# Designing an antibody Fv against a Streptomyces PucR family transcriptional regulator

Target, a PucR family transcriptional regulator from Streptomyces (possibly one domain): MSAVDEQAAAPTAPAAEDPIDVGTIEATIAAALRSGTSSMHAGEIVDLERMLRGHIALLLPSARQAAERLWRGGIDWHRRTARLDGIERQTRQGLGDSTFSGLVQVQLLARDCLWLLDEYTMRVAP

Starting Fv, heavy chain (HC) and light chain (LC), each numbered sequentially: VH: QVQLVQSGAEVKKPGSSVKVSCKASGYTFTDHHLHWVRQAPGQGLEWMGWIFAGNGATQYNEKFKGRVTITADKSTSTAYMELSSLRSEDTAVYYCARGLTTLHYWGQGTTVTVSS VL: DIQMTQSPSSLSASVGDRVTITCKASQNIDDFLAWYQQKPGKAPKSLISSASRLQSGVPSRFSGSGSGTDFTLTISSLQPEDFATYFCQQAINLLATFGQGTKVEIK

In silico complex, binder last:
């Protein structure tokens, strides 16, 4: 009779803030951007959309905070702020609106998520 | 500071394989993508693929699929690119580079010469 | 496959000249476009990310513009140290593609 570890994997000590899993976010983006043909099932499209919205929600606050540190009179601040405003509006959309096909919507969210991830990885470089 | 230090120059015969190493320091190896890019003499830059060291996920340029294998060793913070079935056209400088959509940090390059 | 076409392939200019290099993508890449400078025998150096974002330590005479398919790198007043080859690169779908390069020679 083999002993089974009955101490279930207890949750580790909680972090003060959620860590960014770059690899998982990248994989979600890649799947969404490389699904340009219509071979995906509707359930897979819905799953990708939900994951992308979660990733964007995770990345957006720190991207907004980083943009607020820029010179407000500079073109860089205006460009990033406008992009962040557009991403924020898109992630709040969704009640009864279906102006895009599921694949088109997923690809738009993936491009937003990629932009945010790109900003994040530039900030965590030394 | 971020550093990518590559292994030394190689001279290889057609049909053989080469494995180039890229030792990373100055950052958390498992949090970033490492890319391999080559440059034939007098030619432009050609992307070969990337690895995300945290989970081992890879992506390859279709041109090299089947001949290139990119791996990472977390314990030594070292990435590897192995190119098999070498031909003279594979003579190039091979770079590793860190980045996601832009390659911000580059190794010094490794010259691989394929000649009979 | 997304192809990147640079023009011109080479150019000669004098110190102080305004230099413009263009890069055209075969399909929309939004602003996921980088510019690199490479000097002989050296690894490339990142100049610009996200089409227009100047990298740390890069002189302000360098600027990038464009979105979609058409992109431009501009050197407003060419300096002797700007003699190099310049590459554009995209990675919108995390599969990178480089332009063929533009060699800038100083007269």
């Amino acid at each position: 009779m083999s002993a089974v570890d009955e101490q279930a994997a207890a949750p580790t000590a909680p972090a003060a803030e959620d860590p960014i899993d770059v690899g998982t976010i990248e994989a979600t983006i890649a799947a969404a951007l490389r699904s340009g043909t219509s071979s995906m099932h509707a359930g897979e499209i819905v799953d990708l959309e939900r994951m992308l919205r979660g990733h964007i929600a995770l990345l957006l606050p720190s991207a907004r905070q980083a943009a607020e540190r820029l010179w407000r009179g500079g073109i860089d601040w205006h460009r990033r702020t406008a992009r962040l405003d557009g991403i924020e509006r898109q992630t709040r959309q969704g009640l009864g609106d279906s102006t895009f096909s599921g694949l088109v919507q997923v690809q738009l969210l993936a491009r937003d998520c990629l932009w945010l991830l790109d900003e994040y990885t530039m900030r965590v470089a030394p | 500071q971020v550093q990518l230090v590559q292994s030394g120059a190689e001279v290889k015969k057609p049909g053989s394989s080469v494995k180039v190493s890229c030792k990373a320091s100055g950052y958390t190896f498992t949090d970033h993508h490492l890319h391999w890019v080559r440059q034939a003499p007098g030619q432009g830059l050609e992307w070969m693929g990337w690895i995300f060291a945290g989970n081992g996920a890879t992506q390859y340029n279709e041109k090299f699929k089947g001949r290139v294998t990119i791996t990472a060793d977390k314990s030594t913070s070292t990435a590897y690119m192995e190119l098999s079935s070498l031909r003279s056209e594979d003579t190039a400088v091979y770079y590793c580079a860190r980045g996601l959509t832009t390659l911000h940090y580059w190794g010094q390059g490794t010259t691989v010469t394929v000649s009979s | 496959d997304i192809q990147m076409t640079q023009s011109p392939s080479s150019l000669s200019a004098s110190v102080g000249d305004r230099v413009t290099i263009t890069c055209k993508a075969s399909q929309n890449i939004d602003d996921f476009l980088a510019w690199y400078q490479q000097k002989p025998g050296k690894a490339p150096k990142s100049l610009i990310s996200s089409a227009s974002r100047l990298q740390s330590g890069v002189p302000s005479r360098f600027s990038g513009s464009g979105s979609g398919t058409d992109f431009t790198l501009t050197i407003s007043s060419l300096q002797p140290e700007d003699f190099a080859t310049y590459f554009c690169q995209q990675a919108i779908n995390l599969l990178a593609t480089f332009g063929q390069g533009t060699k800038v020679e100083i007269k």

All structures and binding outcomes here are computational predictions, and none has been measured.

## The edges of the interface

Problem: Is any binding benefit predicted from LC L94Y?

Solution: None. It's a large liability. In the starting template, LC Leu94 of CDR-L3 rests against target Glu26. With tyrosine the model finds no reliable pose, perhaps because the larger ring does not fit.

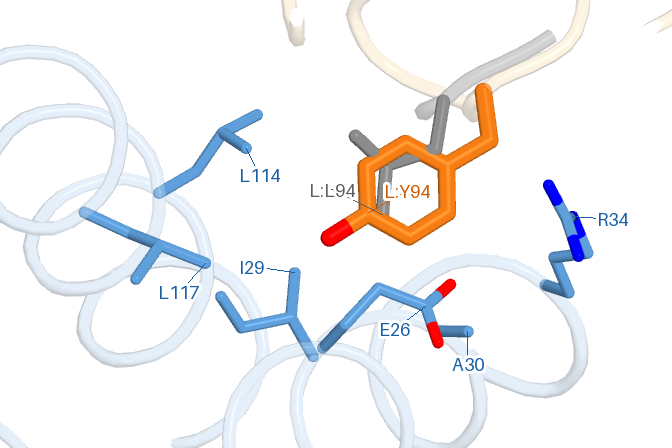
LC L94Y near target Glu26, Ile29 and Ala30, with the old side chain gray, the new one orange and target residues blue. Each close-up shows one of several predicted models, with close polar atoms joined by dashes; the text counts only contacts that most of the models share.

Problem: Does HC F52P reduce predicted binding?

Solution: Yes, sharply. HC Phe52 in CDR-H2 covers target Val22 and Gly23, whereas proline only grazes Glu26. New contacts from HC His33 and Leu100 to Glu26 do not compensate. Proline probably leaves the patch exposed and may distort the loop.

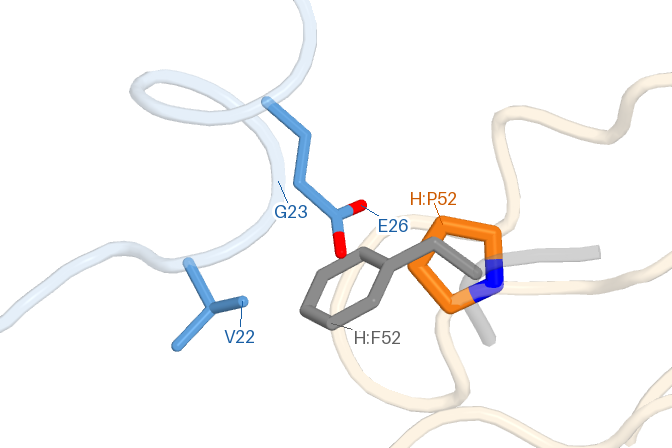
HC F52P with target Val22, Gly23 and Glu26.

Problem: True or false: the HC N55G design is predicted to bind less tightly than the template.

Solution: True. HC Asn55 in CDR-H2 only brushes target Gly23, and glycine makes no lasting contact. The distant salt bridge between LC Asp30 and target Arg111 also disappears. A more flexible loop may be responsible, but the local contacts explain little.

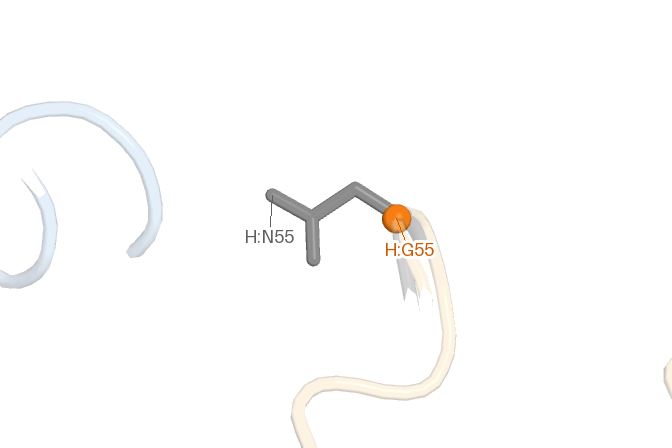
HC N55G, with the old binder laid onto the new pose and no target residue close enough to draw.

## CDR-L1 and target Arg111

Problem: What's LC D30G likely to do to binding?

Solution: Likely diminish it greatly. LC Asp30 forms a salt bridge with target Arg111, and the glycine design has no dependable pose. Both the lost charge and a looser backbone could contribute.

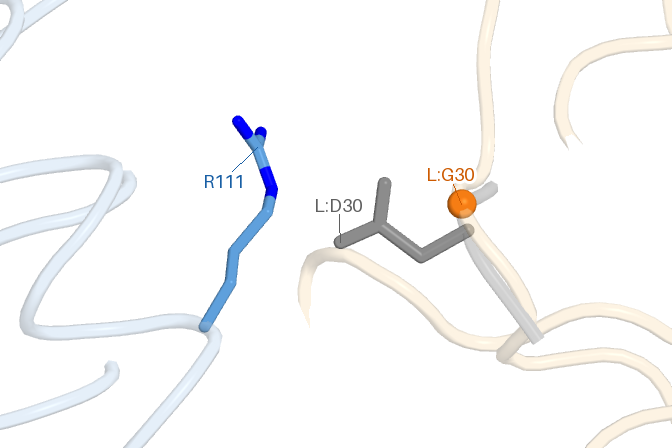
LC D30G with target Arg111.

Problem: Is any binding benefit expected from LC N28I?

Solution: No benefit, no harm. Asparagine and isoleucine both just skim target Arg111, so polarity here seems to matter little.

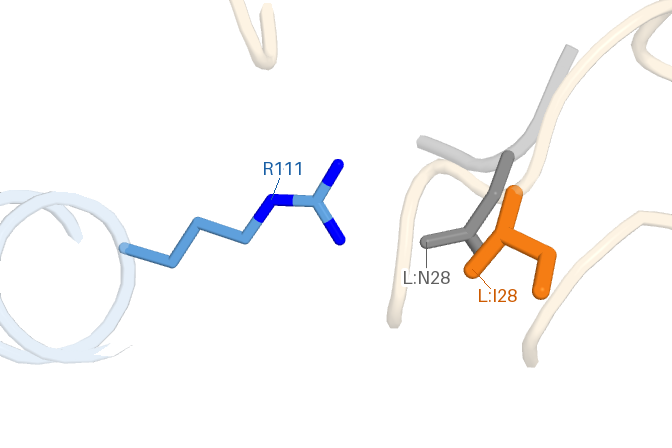
LC N28I with target Arg111.

## Loops across both chains

Problem: Do HC H33F, HC A57N and LC A96G together reduce predicted binding?

Solution: Yes, severely, and no reliable pose emerges. Of the original residues, only HC His33 in CDR-H1 has a steady contact, against target Glu26. Phenylalanine cannot hydrogen-bond to that carboxylate, but the accompanying CDR-H2 and CDR-L3 changes could also be responsible.

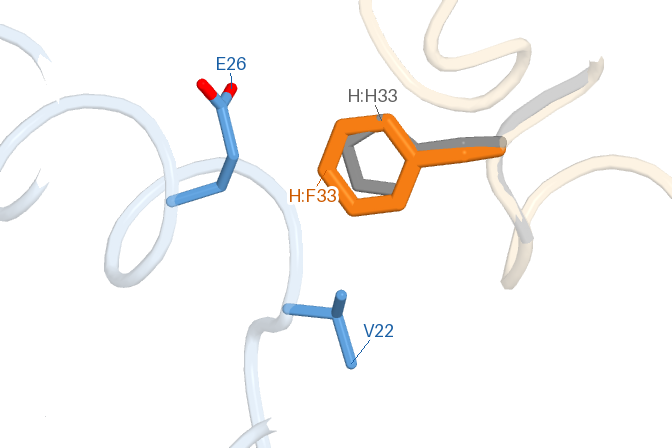
HC H33F laid onto the template's pose, with target Val22 and Glu26.

Problem: True or false: a design with HC N55H, LC D31Y and LC L94N is predicted to bind less tightly than the template.

Solution: True, much less tightly, with no trustworthy pose. The changes remove LC Asp31's salt bridge partner charge for target Arg83, make LC Leu94 polar beside target Glu26, and alter HC Asn55's faint contact with Gly23. Their effects cannot be separated.

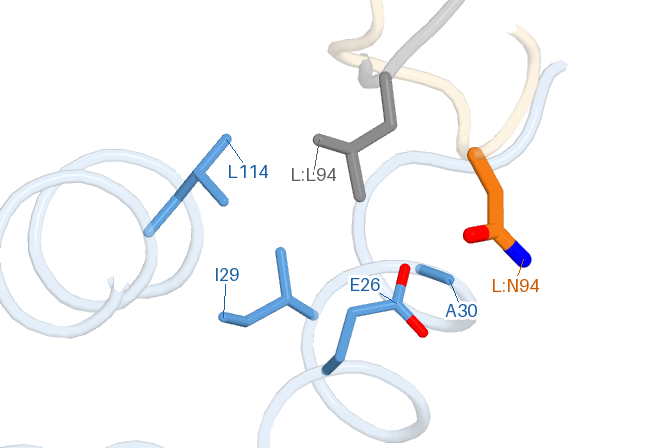
LC L94N with target Glu26, Ile29, Ala30 and Leu114.

## CDR-L2 and target Arg79

Problem: What's LC S52T likely to do to binding?

Solution: Likely nothing. LC Ser52 hydrogen-bonds to target Arg79, while threonine leans against it, apparently an even trade.

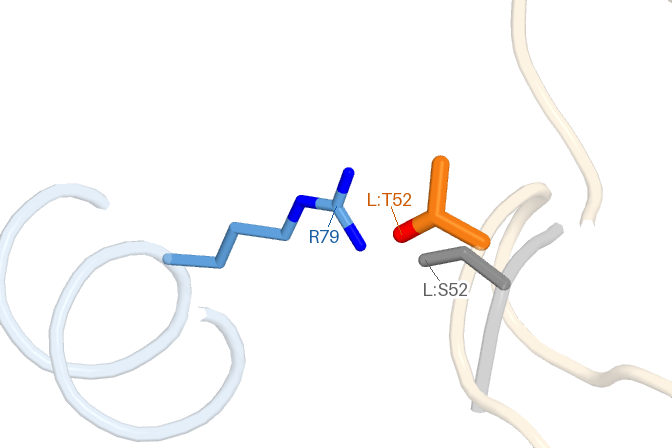
LC S52T with target Arg79.

## The hydrophobic center and its surroundings

Problem: Is any binding benefit predicted from combining HC F52M, HC L100F and LC L95I?

Solution: Yes, a predicted benefit, and this becomes the template. In CDR-H3, HC Leu100 contacts target Leu114, Leu117 and Asp118. Phenylalanine keeps both leucines and trades Asp118 for Glu26 and Ile29. HC Met52 retains Gly23 but not Val22, and LC Ile95 gives up a faint contact with Arg34.

The pose shifts, so HC His33 hydrogen-bonds to Glu26, HC Trp50 moves onto Ala30, and the LC Asp30 bridge to Arg111 is lost. This design alone cannot assign the credit.

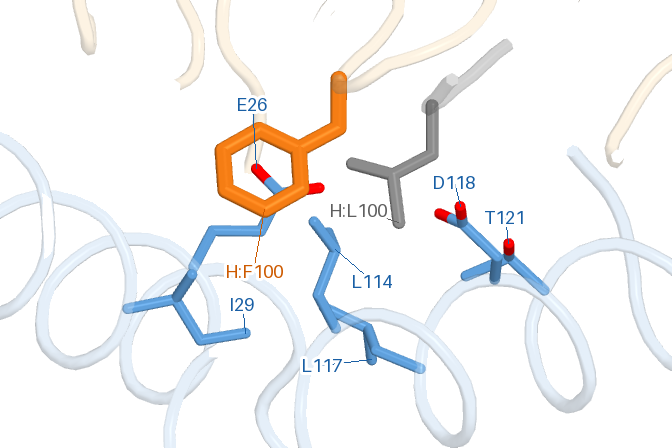
HC L100F with target Glu26, Ile29, Leu114, Leu117 and Asp118.

Problem: Does the reversal HC F100L reduce predicted binding?

Solution: Yes, it reduces it. Leucine regains target Asp118 but lets go of Glu26 and Ile29, and HC Trp50 leaves Ala30. This isolates a contribution from HC Phe100, probably its reach across two target helices.

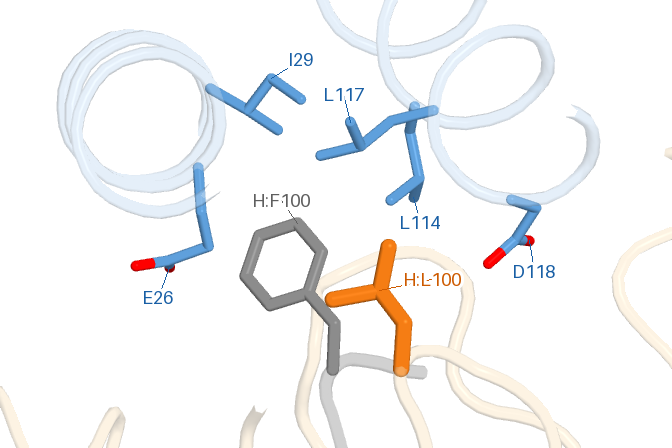
HC F100L with target Glu26, Ile29, Leu114, Leu117 and Asp118.

Problem: True or false: a design with HC M52Q, HC H104W and LC F32W is predicted to bind less tightly than the template.

Solution: True, by a wide margin, and the Fv docks differently. LC Phe32 lies on target Leu114 and Trp115, but its replacement meets Asp47, Arg50 and Met51. HC Trp104 sits by target His41, Gly43 and Glu44, and HC Gln52 leaves Gly23. The tryptophans may crowd the original site, though no change is isolated.

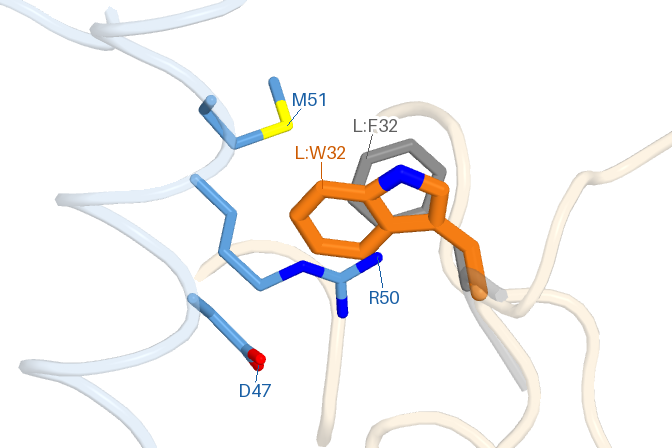
LC F32W with target Asp47, Arg50 and Met51, the old binder laid onto the new pose.

Problem: What's HC F100M likely to do to binding?

Solution: Likely enhance it, and this becomes the template. Methionine keeps target Glu26, Ile29 and Leu114 while dropping Leu117. HC Asp31 gains a hydrogen bond to the Gly23 backbone, although HC Thr101 loses one to Asp118. A long, flexible side chain may span the helices more comfortably than a rigid ring.

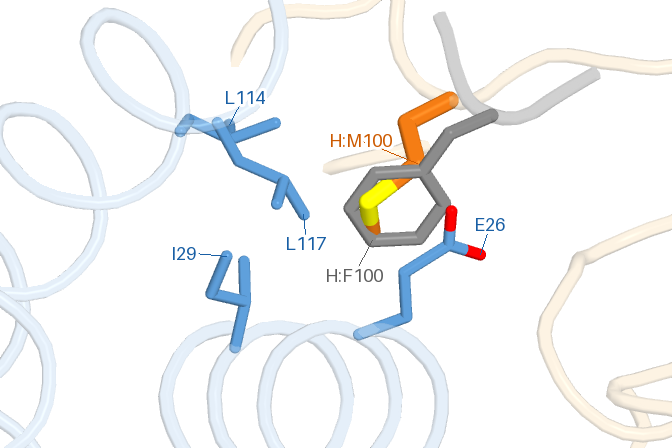
HC F100M with target Glu26, Ile29, Leu114 and Leu117.

Problem: Is any binding benefit expected from combining HC M100L, LC F32M and LC R53N?

Solution: None. The set is a large liability. HC Leu100 misses target Ile29, and LC Met32 keeps Leu114 but loses Arg111 and Trp115. LC Asn53 in CDR-L2 forfeits arginine's salt bridge to target Asp118 and contact with Glu119. Any of these losses could matter.

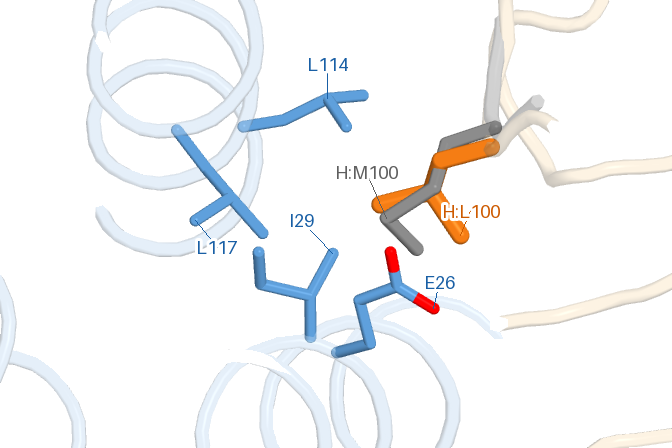
HC M100L with target Glu26, Ile29, Leu114 and Leu117.

## The heavy-chain rim

Problem: Does HC A57D reduce predicted binding?

Solution: No, it increases it, and the change joins the template. HC Ala57 in CDR-H2 grazes target Arg34, while aspartate has no persistent contact. Longer-range attraction to the arginine is possible, but the contacts do not explain the gain.

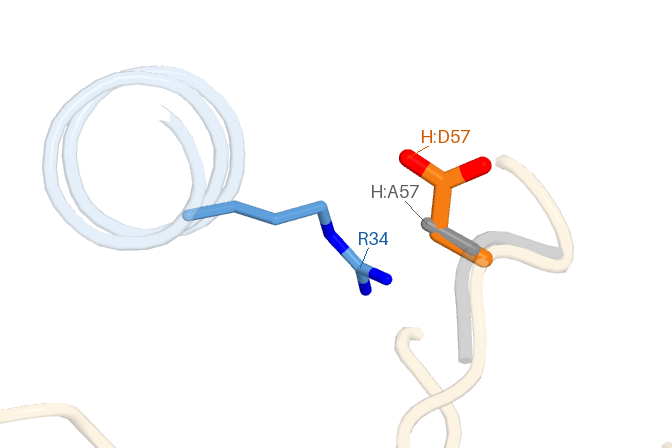
HC A57D with target Arg34.

Problem: True or false: the HC D31S design is predicted to bind less tightly than the template.

Solution: False; binding is roughly equal. HC Asp31 in CDR-H1 contacts target Val22 and hydrogen-bonds to the Gly23 backbone, but sits near negatively charged Asp21. Serine gives up both the bond and the repulsion, which may cancel.

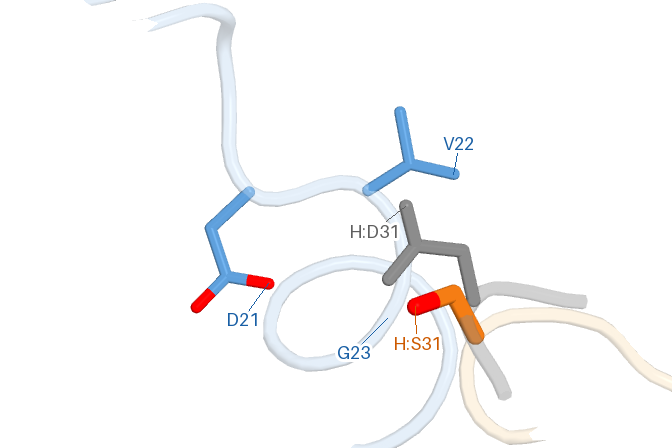
HC D31S with target Asp21, Val22 and Gly23.

## The charged surface facing CDR-L2

Problem: What's LC S50K likely to do to binding?

Solution: Likely nothing. LC Ser50 scarcely reaches target Trp115 and Asp118, whereas lysine lies against Trp115 and forms salt bridges with Asp118 and Glu119. The cost of stripping water from these charges may offset their pairing.

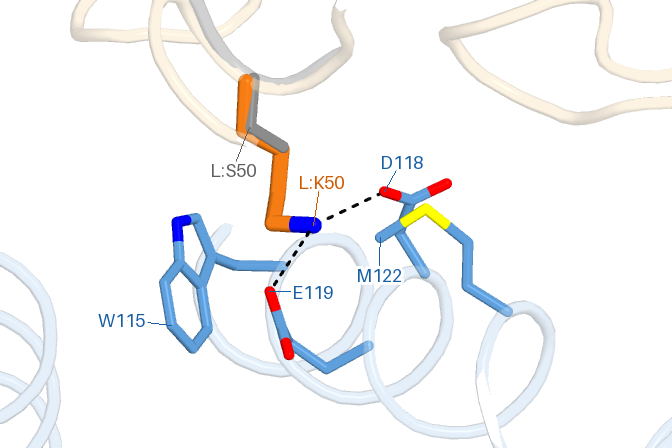
LC S50K with target Trp115, Asp118 and Glu119.

Problem: Is any binding benefit predicted from LC S52W?

Solution: No benefit, no harm. LC Ser52 now rests on target Arg79, and tryptophan extends the contact to Arg80. With threonine also neutral earlier, this position appears tolerant of size.

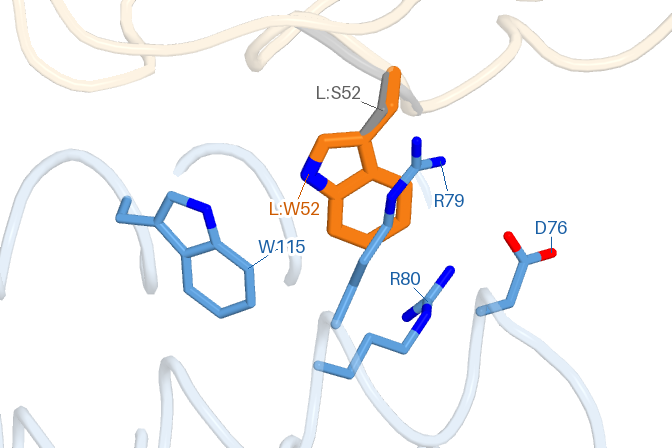
LC S52W with target Arg79 and Arg80.

## What this target wants

The best design carries HC F52M, HC A57D, HC L100M and LC L95I. It has a confidently modelled interface and is predicted to bind far better than the start.

Its sequence is: VH: QVQLVQSGAEVKKPGSSVKVSCKASGYTFTDHHLHWVRQAPGQGLEWMGWIMAGNGDTQYNEKFKGRVTITADKSTSTAYMELSSLRSEDTAVYYCARGMTTLHYWGQGTTVTVSS VL: DIQMTQSPSSLSASVGDRVTITCKASQNIDDFLAWYQQKPGKAPKSLISSASRLQSGVPSRFSGSGSGTDFTLTISSLQPEDFATYFCQQAINLIATFGQGTKVEIK

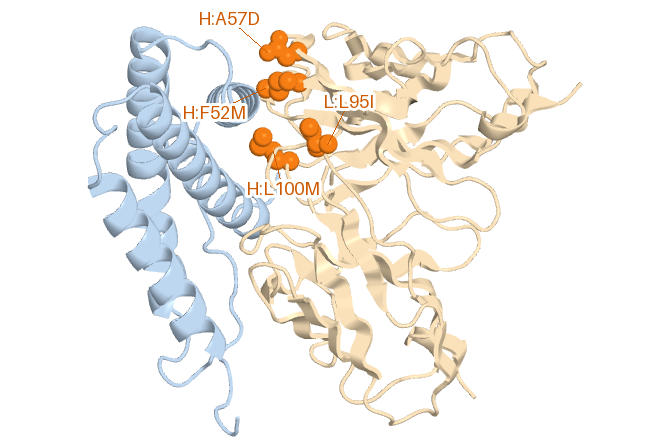
The final complex, with the target pale blue, the binder pale orange and side chains that differ from the start as orange spheres.

The predictions favor a long hydrophobic side chain at HC position 100 that reaches target Glu26, Ile29 and Leu114, with methionine ahead of phenylalanine and phenylalanine ahead of leucine. Around it, the favored model places LC Phe32 on target Leu114 and Trp115, LC Leu94 on Ala30 and Leu33, and HC Met52 over Gly23.

Polar support comes from HC His32 and His33 at target Glu26 and from LC Asp31 at Arg83, though none was changed alone. Aspartate is preferred to alanine at HC position 57.

The predictions argue against tyrosine at LC position 94, proline at HC position 52, and glycine at HC position 55 or LC position 30. The changes tried at LC positions 28, 50 and 52 and HC position 31 make little predicted difference, even when they add salt bridges or contact area.